Design review of a minibinder against a Staphylococcaceae XRE-family transcriptional regulator

The target was a transcriptional regulator from Staphylococcaceae that contains an XRE-family HTH domain.

Target sequence: MSFSKRMKKARDNKKMTLAQLGKIIDKTEATVQRYESGSIKNLKNDTIVQIANALEVNPAYLMGWIDEPNTSEEENEHTKAIAAHIREDATEEEIKEIQKFIDYTFHNRNQ

Starting binder sequence: SKERRKARKELFKVAKEFREAMEKYANDVDKRYAKAKEAAKKFDKIGEILGPDNPAFRLINYNALQIVWRLVKEREAQ

Here is the predicted structure of the unmutated complex.
Amino acid sequence: MSFSKRMKKARDNKKMTLAQLGKIIDKTEATVQRYESGSIKNLKNDTIVQIANALEVNPAYLMGWIDEPNTSEEENEHTKAIAAHIREDATEEEIKEIQKFIDYTFHNRNQ
Amino acid sequence: SKERRKARKELFKVAKEFREAMEKYANDVDKRYAKAKEAAKKFDKIGEILGPDNPAFRLINYNALQIVWRLVKEREAQ
Repeated sequence: MSFSKRMKKARDNKKMTLAQLGKIIDKTEATVQRYESGSIKNLKNDTIVQIANALEVNPAYLMGWIDEPNTSEEENEHTKAIAAHIREDATEEEIKEIQKFIDYTFHNRNQ
Repeated sequence: SKERRKARKELFKVAKEFREAMEKYANDVDKRYAKAKEAAKKFDKIGEILGPDNPAFRLINYNALQIVWRLVKEREAQ
């Protein structure tokens, strides 16, 4: 499922119109429609966070990293699977930094 | 390509700097938020070069977005 389809599903679950979402994130209805149609390919991180916050979902759900909008435990297993894949091509220094970055993210999630 | 290899090196450099800033400013949510937004902009540019499906970029950007999202919520609670 694409970002655009996940975004539309989350918006439908909130029973929110394109215009209502646009008002919350300070974008036109036309711009929000373009996000949901896939017409805009390189959404910036700030925009992704704005949409996720407005729809009350974890941005990881919109990005396709977790299957449930607000669970944190699936993101740990997904992160571990990708980290294992990266180890085949990564330098020792890159592996260490990835591990530290994940550790920081995980340890700060429960506070 | 040379461009992608350079962007990969920059990815890990920015990730390290971001994590260190989060640790350095543990008691200052506004400073952590400012640093996180700076890093998120750099990751946007890096992602344009590596592509959104590059495994290292995806993993690092995912974790960065989690941190930014928590900081937004933490600041709203103040």

All structures and binding outcomes described here were predicted by computation, and none was measured in an experiment.

The first mutant, D44E/N63S/Q66R, was strongly disfavored by the calculation relative to the starting design, which served as the template. In the template, D44 on binder helix 2 lay against target K44 and N45 and hydrogen-bonded to N45, including its backbone. On binder helix 3, N63 touched target F101 and hydrogen-bonded to T105, while Q66 hydrogen-bonded to target N58. The mutant could not be placed reliably on the target, so its contacts were unknown and no single swap could be blamed.

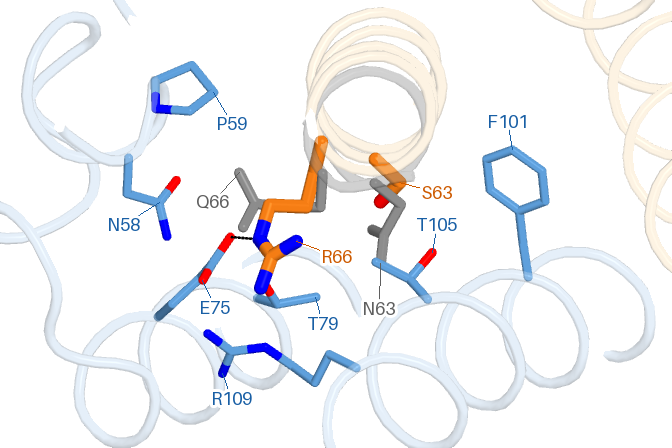
Binder swaps Q66R and N63S near target N58, E75, F101 and T105, with old side chains in gray, new ones in orange and target residues in blue. Only one of the repeated predictions is pictured each time, with dashes for its possible hydrogen bonds; the text counts only contacts that most of the models share.

D44E on its own was predicted to destabilize the complex severely, and again the binding geometry was uncertain. Glutamate keeps the charge of aspartate but carries it one methylene farther out. The hydrogen bonds to target N45 therefore probably depended on the shorter reach. This swap was enough to account for the preceding loss, which left the effects of N63S and Q66R unresolved.

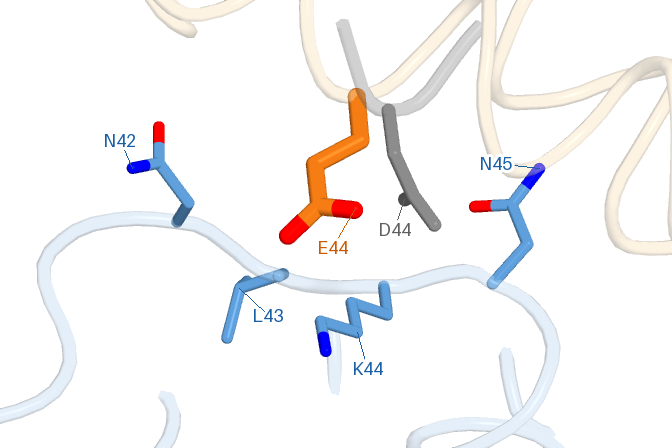
Binder swap D44E beside target N42, L43, K44 and N45.

With F12I/E23V/I67V, predicted affinity decreased. On binder helix 1, I12 touched the same target residues as the phenylalanine had, E94, E97 and I98, but V23 did not keep the glutamate's contact with target Y104. On helix 3, V67 also left Y104 and rested against target T105. Binder R70 lost its hold on T105 and binder L59 parted from target I86, although binder R8 gained a salt bridge to target D89. Thinner coverage of the Y104 ring was one plausible cause, but the swaps were not separated.

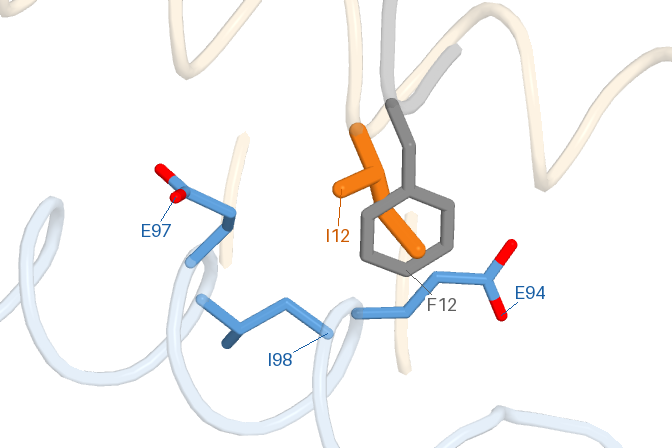
Binder swap F12I with target E94, E97 and I98.

I49V left predicted affinity essentially unchanged. Neither side chain at this position on binder helix 2 made a lasting contact with the target, so removing a methyl group had little to disturb at the interface. A new contact between binder A64 and target F101 brought no evident benefit, and the template was kept.

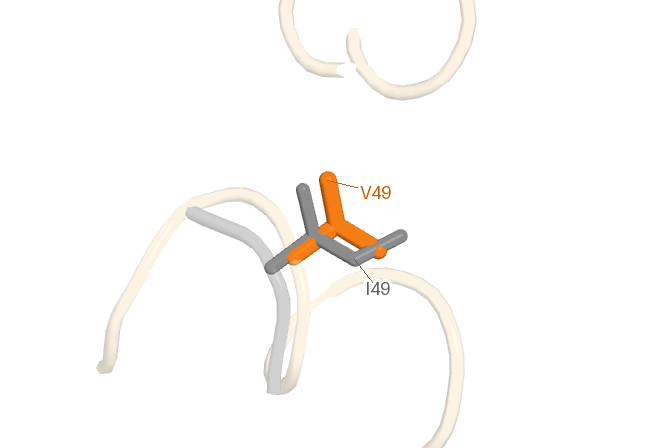
Binder swap I49V, with no target residue close enough to be drawn.

F43Y/D44Y/E76N was predicted to weaken binding drastically. In the template, binder F43 only grazed target N45, D44 hydrogen-bonded to it, and E76, near the end of helix 3, hydrogen-bonded to target N53. The mutant gave no dependable model of the complex. Since even glutamate had been rejected at binder position 44, a bulky tyrosine there was the leading suspect, though the other swaps may have contributed.

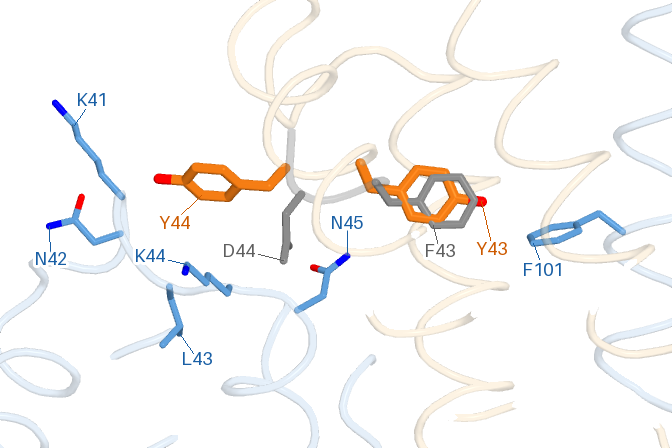
Binder swaps D44Y and F43Y near target N42, K44, N45 and F101.

The calculation disfavored M22K/P55E/I60V, and the template stayed as it was. Each new binder side chain kept its predecessor's partner on the target: K22 met Y104, E55 met I86 and V60 met F101. However, binder E23 lost contact with target Y104, and binder R70 no longer lay against target T105. Two of the swaps put charges against aromatic or aliphatic surfaces, where the cost of shedding water may have gone unrepaid, but the contacts did not single out a cause.

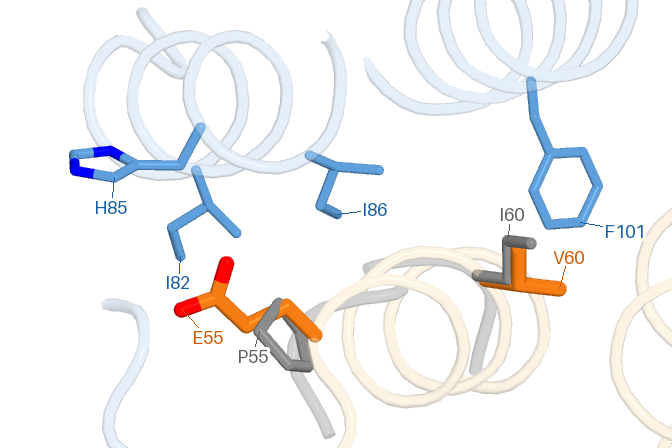
Binder swaps P55E and I60V with target I82, H85, I86 and F101.

Y62L increased predicted affinity and became the new template. The tyrosine on binder helix 3 had touched target A60 and W65 and hydrogen-bonded to E75. Leucine gave up that bond, kept W65 and reached target M63. Nearby, binder L65 gained contact with target P59, binder Q66 met target A60, and binder W69 formed a hydrogen bond to the backbone of target V57, while binder R70 eased away from target T105. A compact nonpolar side chain seemed to suit the methionine and tryptophan surface, perhaps letting the helix settle in a way that outweighed the lost bond.

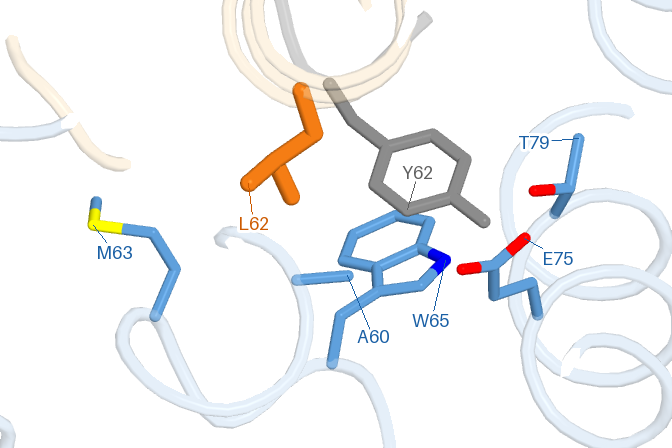
Binder swap Y62L among target A60, M63, W65, E75 and T79.

For F43S, predicted affinity fell sharply. Both phenylalanine and serine merely brushed target N45, so the interface contacts did not explain the result. The ring may instead have supported the binder's own core, holding helix 2 and the neighboring D44 in position. A residue with little target contact was evidently not always safe to change.

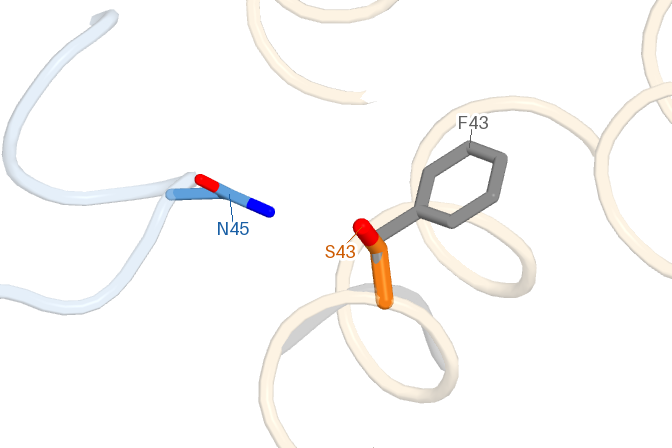
Binder swap F43S beside target N45.

F18L/G47A/V68A made no clear difference to predicted binding and was not carried forward. Binder L18 still touched target F101, A68 still touched target V49, and A47, like the glycine, had no persistent partner. Binder A40 and D44 each lost a hydrogen bond to target N45, whereas binder L65 gained contact with target M63 and binder I67 with target F101. These changes may have offset one another. They also suggested that the predicted need for D44 did not rest on every one of its contacts.

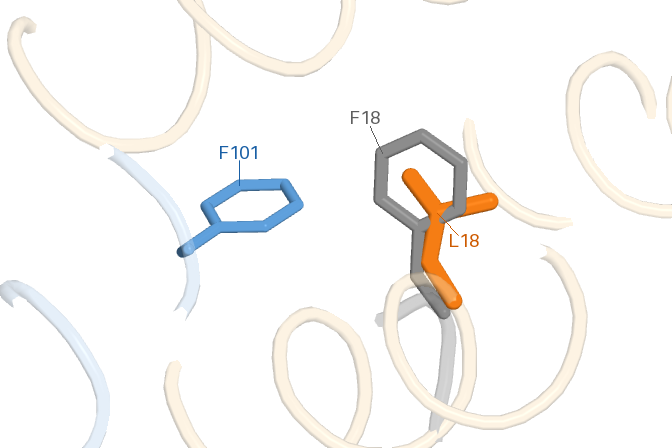
Binder swap F18L against target F101.

I60V, now alone, was neutral in the calculation. The smaller side chain on binder helix 3 still met target F101, and binder I67 picked up contact with the same ring. Binder R8 gained a hydrogen bond to the backbone of target D89, and binder P55 parted from target I86. The template kept its isoleucine. This tolerance pointed toward M22K or P55E as the source of the earlier loss, although that comparison had used a different template.

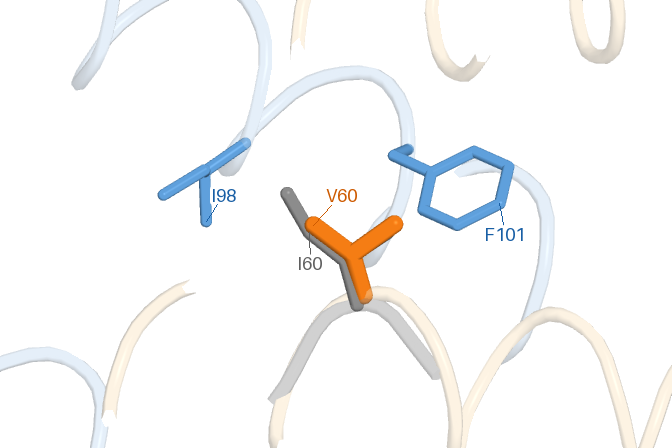
Binder swap I60V with target I98 and F101.

R58N/L62Y/K73R was predicted to destabilize the complex substantially. Binder R58 had lain against target W65, whereas the shorter asparagine only skimmed W65 and I82. The restored binder Y62 touched target A60 and W65 in place of M63 and W65, without recovering its bond to E75. Binder position 73 remained at the fringe of target N53. Binder L65 also lost target P59, and binder W69 lost target A52 and N53. Undoing Y62L probably explained part of the drop, but its size suggested a further cost from the other swaps, possibly the weaker contact with the tryptophan.

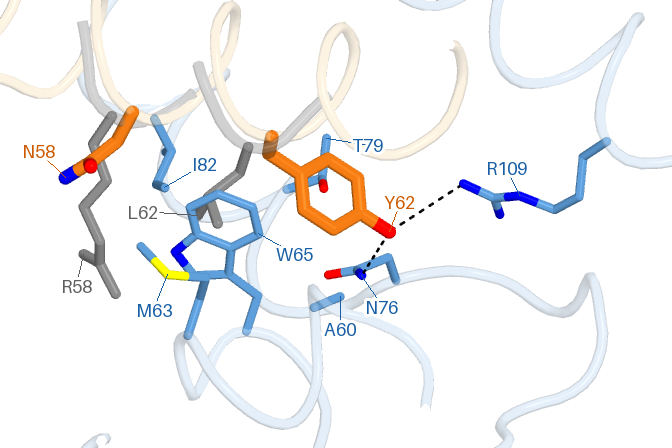
Binder swaps L62Y and R58N near target A60, M63, W65 and I82.

A15E was predicted to weaken binding. The alanine on binder helix 1 had sat at the edge of target E97 and F101, and the glutamate found no stable partner. Binder K16 lost contact with target E97, and binder R19 moved away from target F101 and K100. Repulsion between the new carboxylate and E97 was a reasonable explanation for this loosening along the helix.

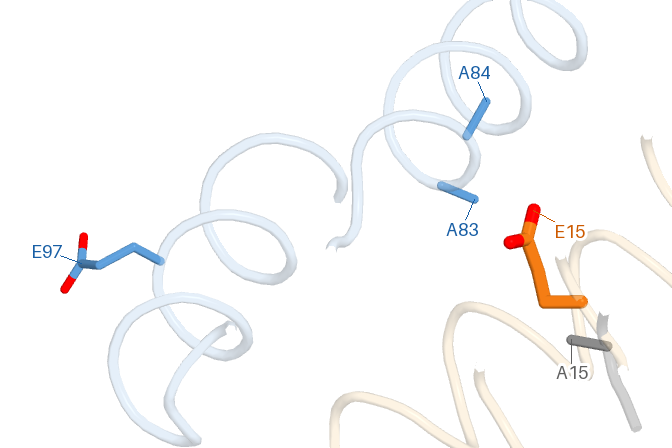
Binder swap A15E with target A83, A84 and E97.

V68Y was favored by the calculation and joined Y62L in the template. Valine at this position on binder helix 3 had touched only target V49. Tyrosine kept that contact and extended to target D46, lying against it and forming a hydrogen bond. The site appeared to suit a long side chain with a nonpolar body and a polar tip, enough to outweigh the loss of the bond between binder W69 and the backbone of target V57.

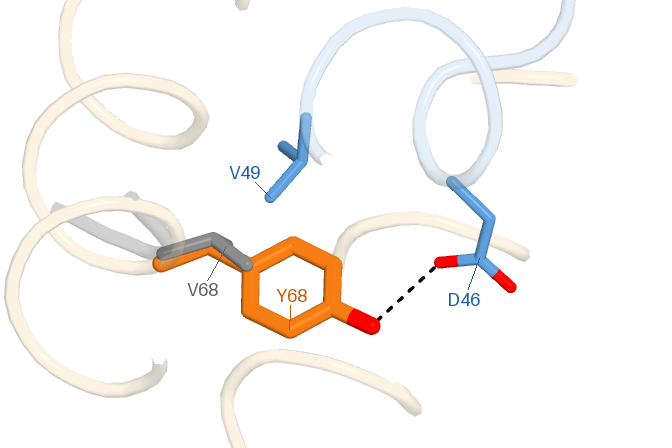
Binder swap V68Y with target D46 and V49.

E76Q neither raised nor lowered predicted affinity appreciably. The binder glutamate had hydrogen-bonded to target N53, while glutamine made only glancing contact. A bond so near the end of the helix was probably exposed to water and worth little. The swap was not adopted on its own.

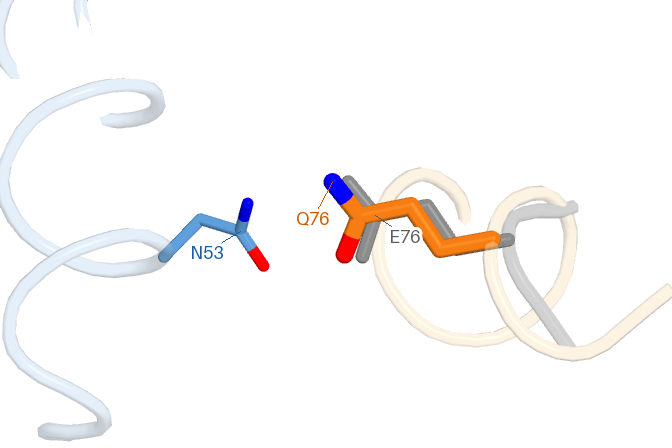
Binder swap E76Q beside target N53.

P55I/N63L/E76Q was predicted to strengthen binding, and all three swaps entered the template. Binder I55 touched target I86 as the proline had, and Q76 again only brushed target N53. Binder L63 gave up the asparagine's hydrogen bond to target T105 but spread across F101, I102, T105 and F106, a largely nonpolar patch well matched to leucine. Binder L65 gained target I48 and binder I67 gained target F101, while binder R58, L59 and A64 lost target W65, I102 and F101, respectively. With E76Q neutral by itself, N63L looked the likeliest source of the gain, but it was not separated from P55I.

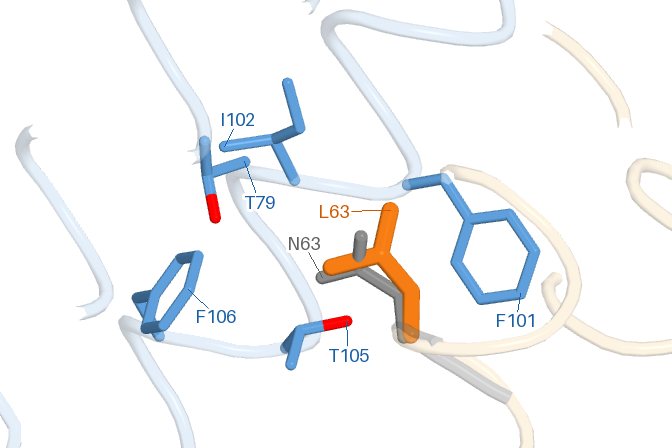
Binder swap N63L among target T79, F101, I102, T105 and F106.

With A15H, predicted affinity stayed about level, so the template retained alanine. Binder H15 kept contact with target F101, added E97 and hydrogen-bonded to its backbone. In exchange, binder F12 lost target E97 and binder I60 lost target F101, so the contacts seemed to be redistributed without net benefit. That histidine fitted supported the view that glutamate's trouble here had been charge more than size.

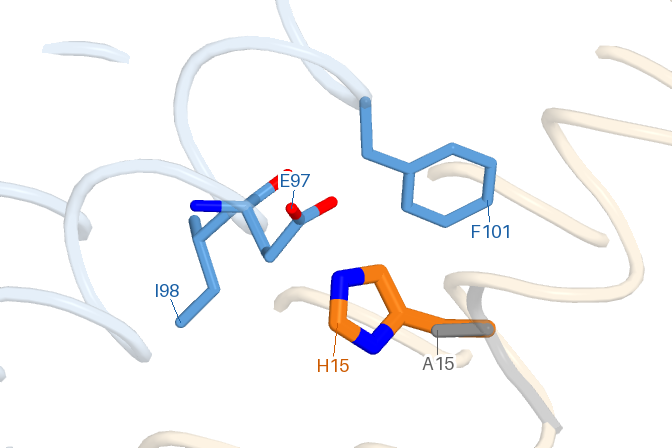
Binder swap A15H with target E97, I98 and F101.

I55A had no appreciable effect on the predicted stability of the complex, and isoleucine stayed. Alanine at this position early in binder helix 3 still reached target I86. The bulk of isoleucine thus appeared unnecessary, which fitted a leading role for N63L in the earlier gain, although a benefit from simply replacing the proline remained possible.

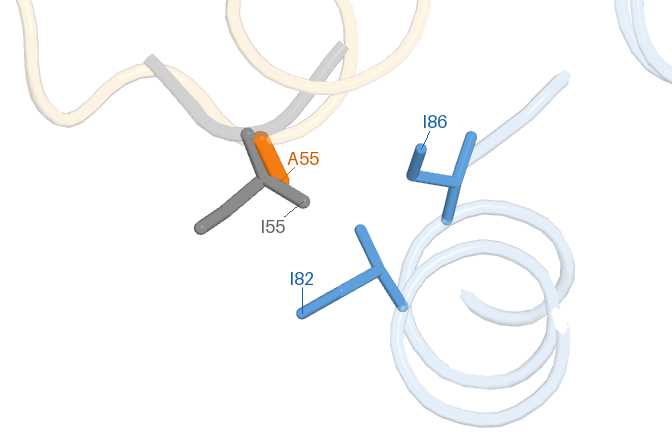
Binder swap I55A with target I82 and I86.

I67W decreased predicted affinity and was set aside. The binder isoleucine had bridged target F101 and Y104. Tryptophan kept Y104 and hydrogen-bonded to target T105 but lost F101, and added contact between binder Y68 and target D46 did not compensate. The indole may have been too large to sit between the aromatic rings. Valine had not bridged them either in the earlier combined mutant, consistent with a preference for an intermediate size.

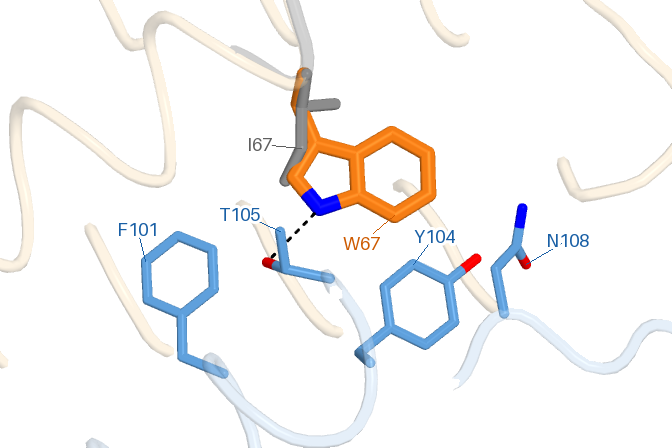
Binder swap I67W with target F101, Y104, T105 and N108.

The best design was P55I/Y62L/N63L/V68Y/E76Q, with every swap on binder helix 3. It was strongly favored over the starting design by the calculation, and its interface was modelled with confidence.

Final binder sequence: SKERRKARKELFKVAKEFREAMEKYANDVDKRYAKAKEAAKKFDKIGEILGPDNIAFRLINLLALQIYWRLVKERQAQ

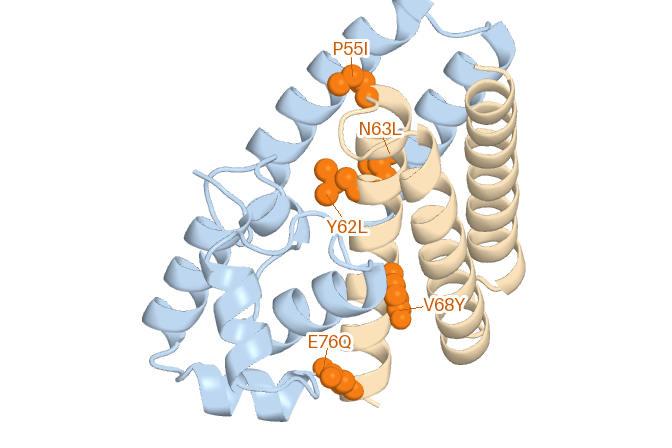
The whole final complex, with the target in pale blue, the binder in pale orange and the side chains that differ from the start as orange spheres.

Overall, the predictions favored a binder that laid medium-sized aliphatic side chains along helix 3: L62 against target M63 and W65, I67 across target F101 and Y104, and, on less direct evidence, L63 over target F101, I102 and F106. Binder L59 and W69 also contacted broad stretches of the target but were never varied. Polar groups were favored at particular sites, namely a short aspartate at binder position 44 for target N45 and a tyrosine at position 68 spanning target V49 and D46. Binder helix 1 covered target F101 and Y104, with R8 and R19 forming salt bridges to target E94 and E97, though neither arginine was tested.

Binder positions 49, 55, 60 and 76 tolerated modest changes. The calculations argued against lengthening binder D44, replacing the ring of F43 with a small polar group, putting an acid at position 15 beside target E97, and introducing large aromatics at positions 62 or 67. Shortening binder R58 and placing charges at positions 22 or 55 were also suspect, but only from combined mutants.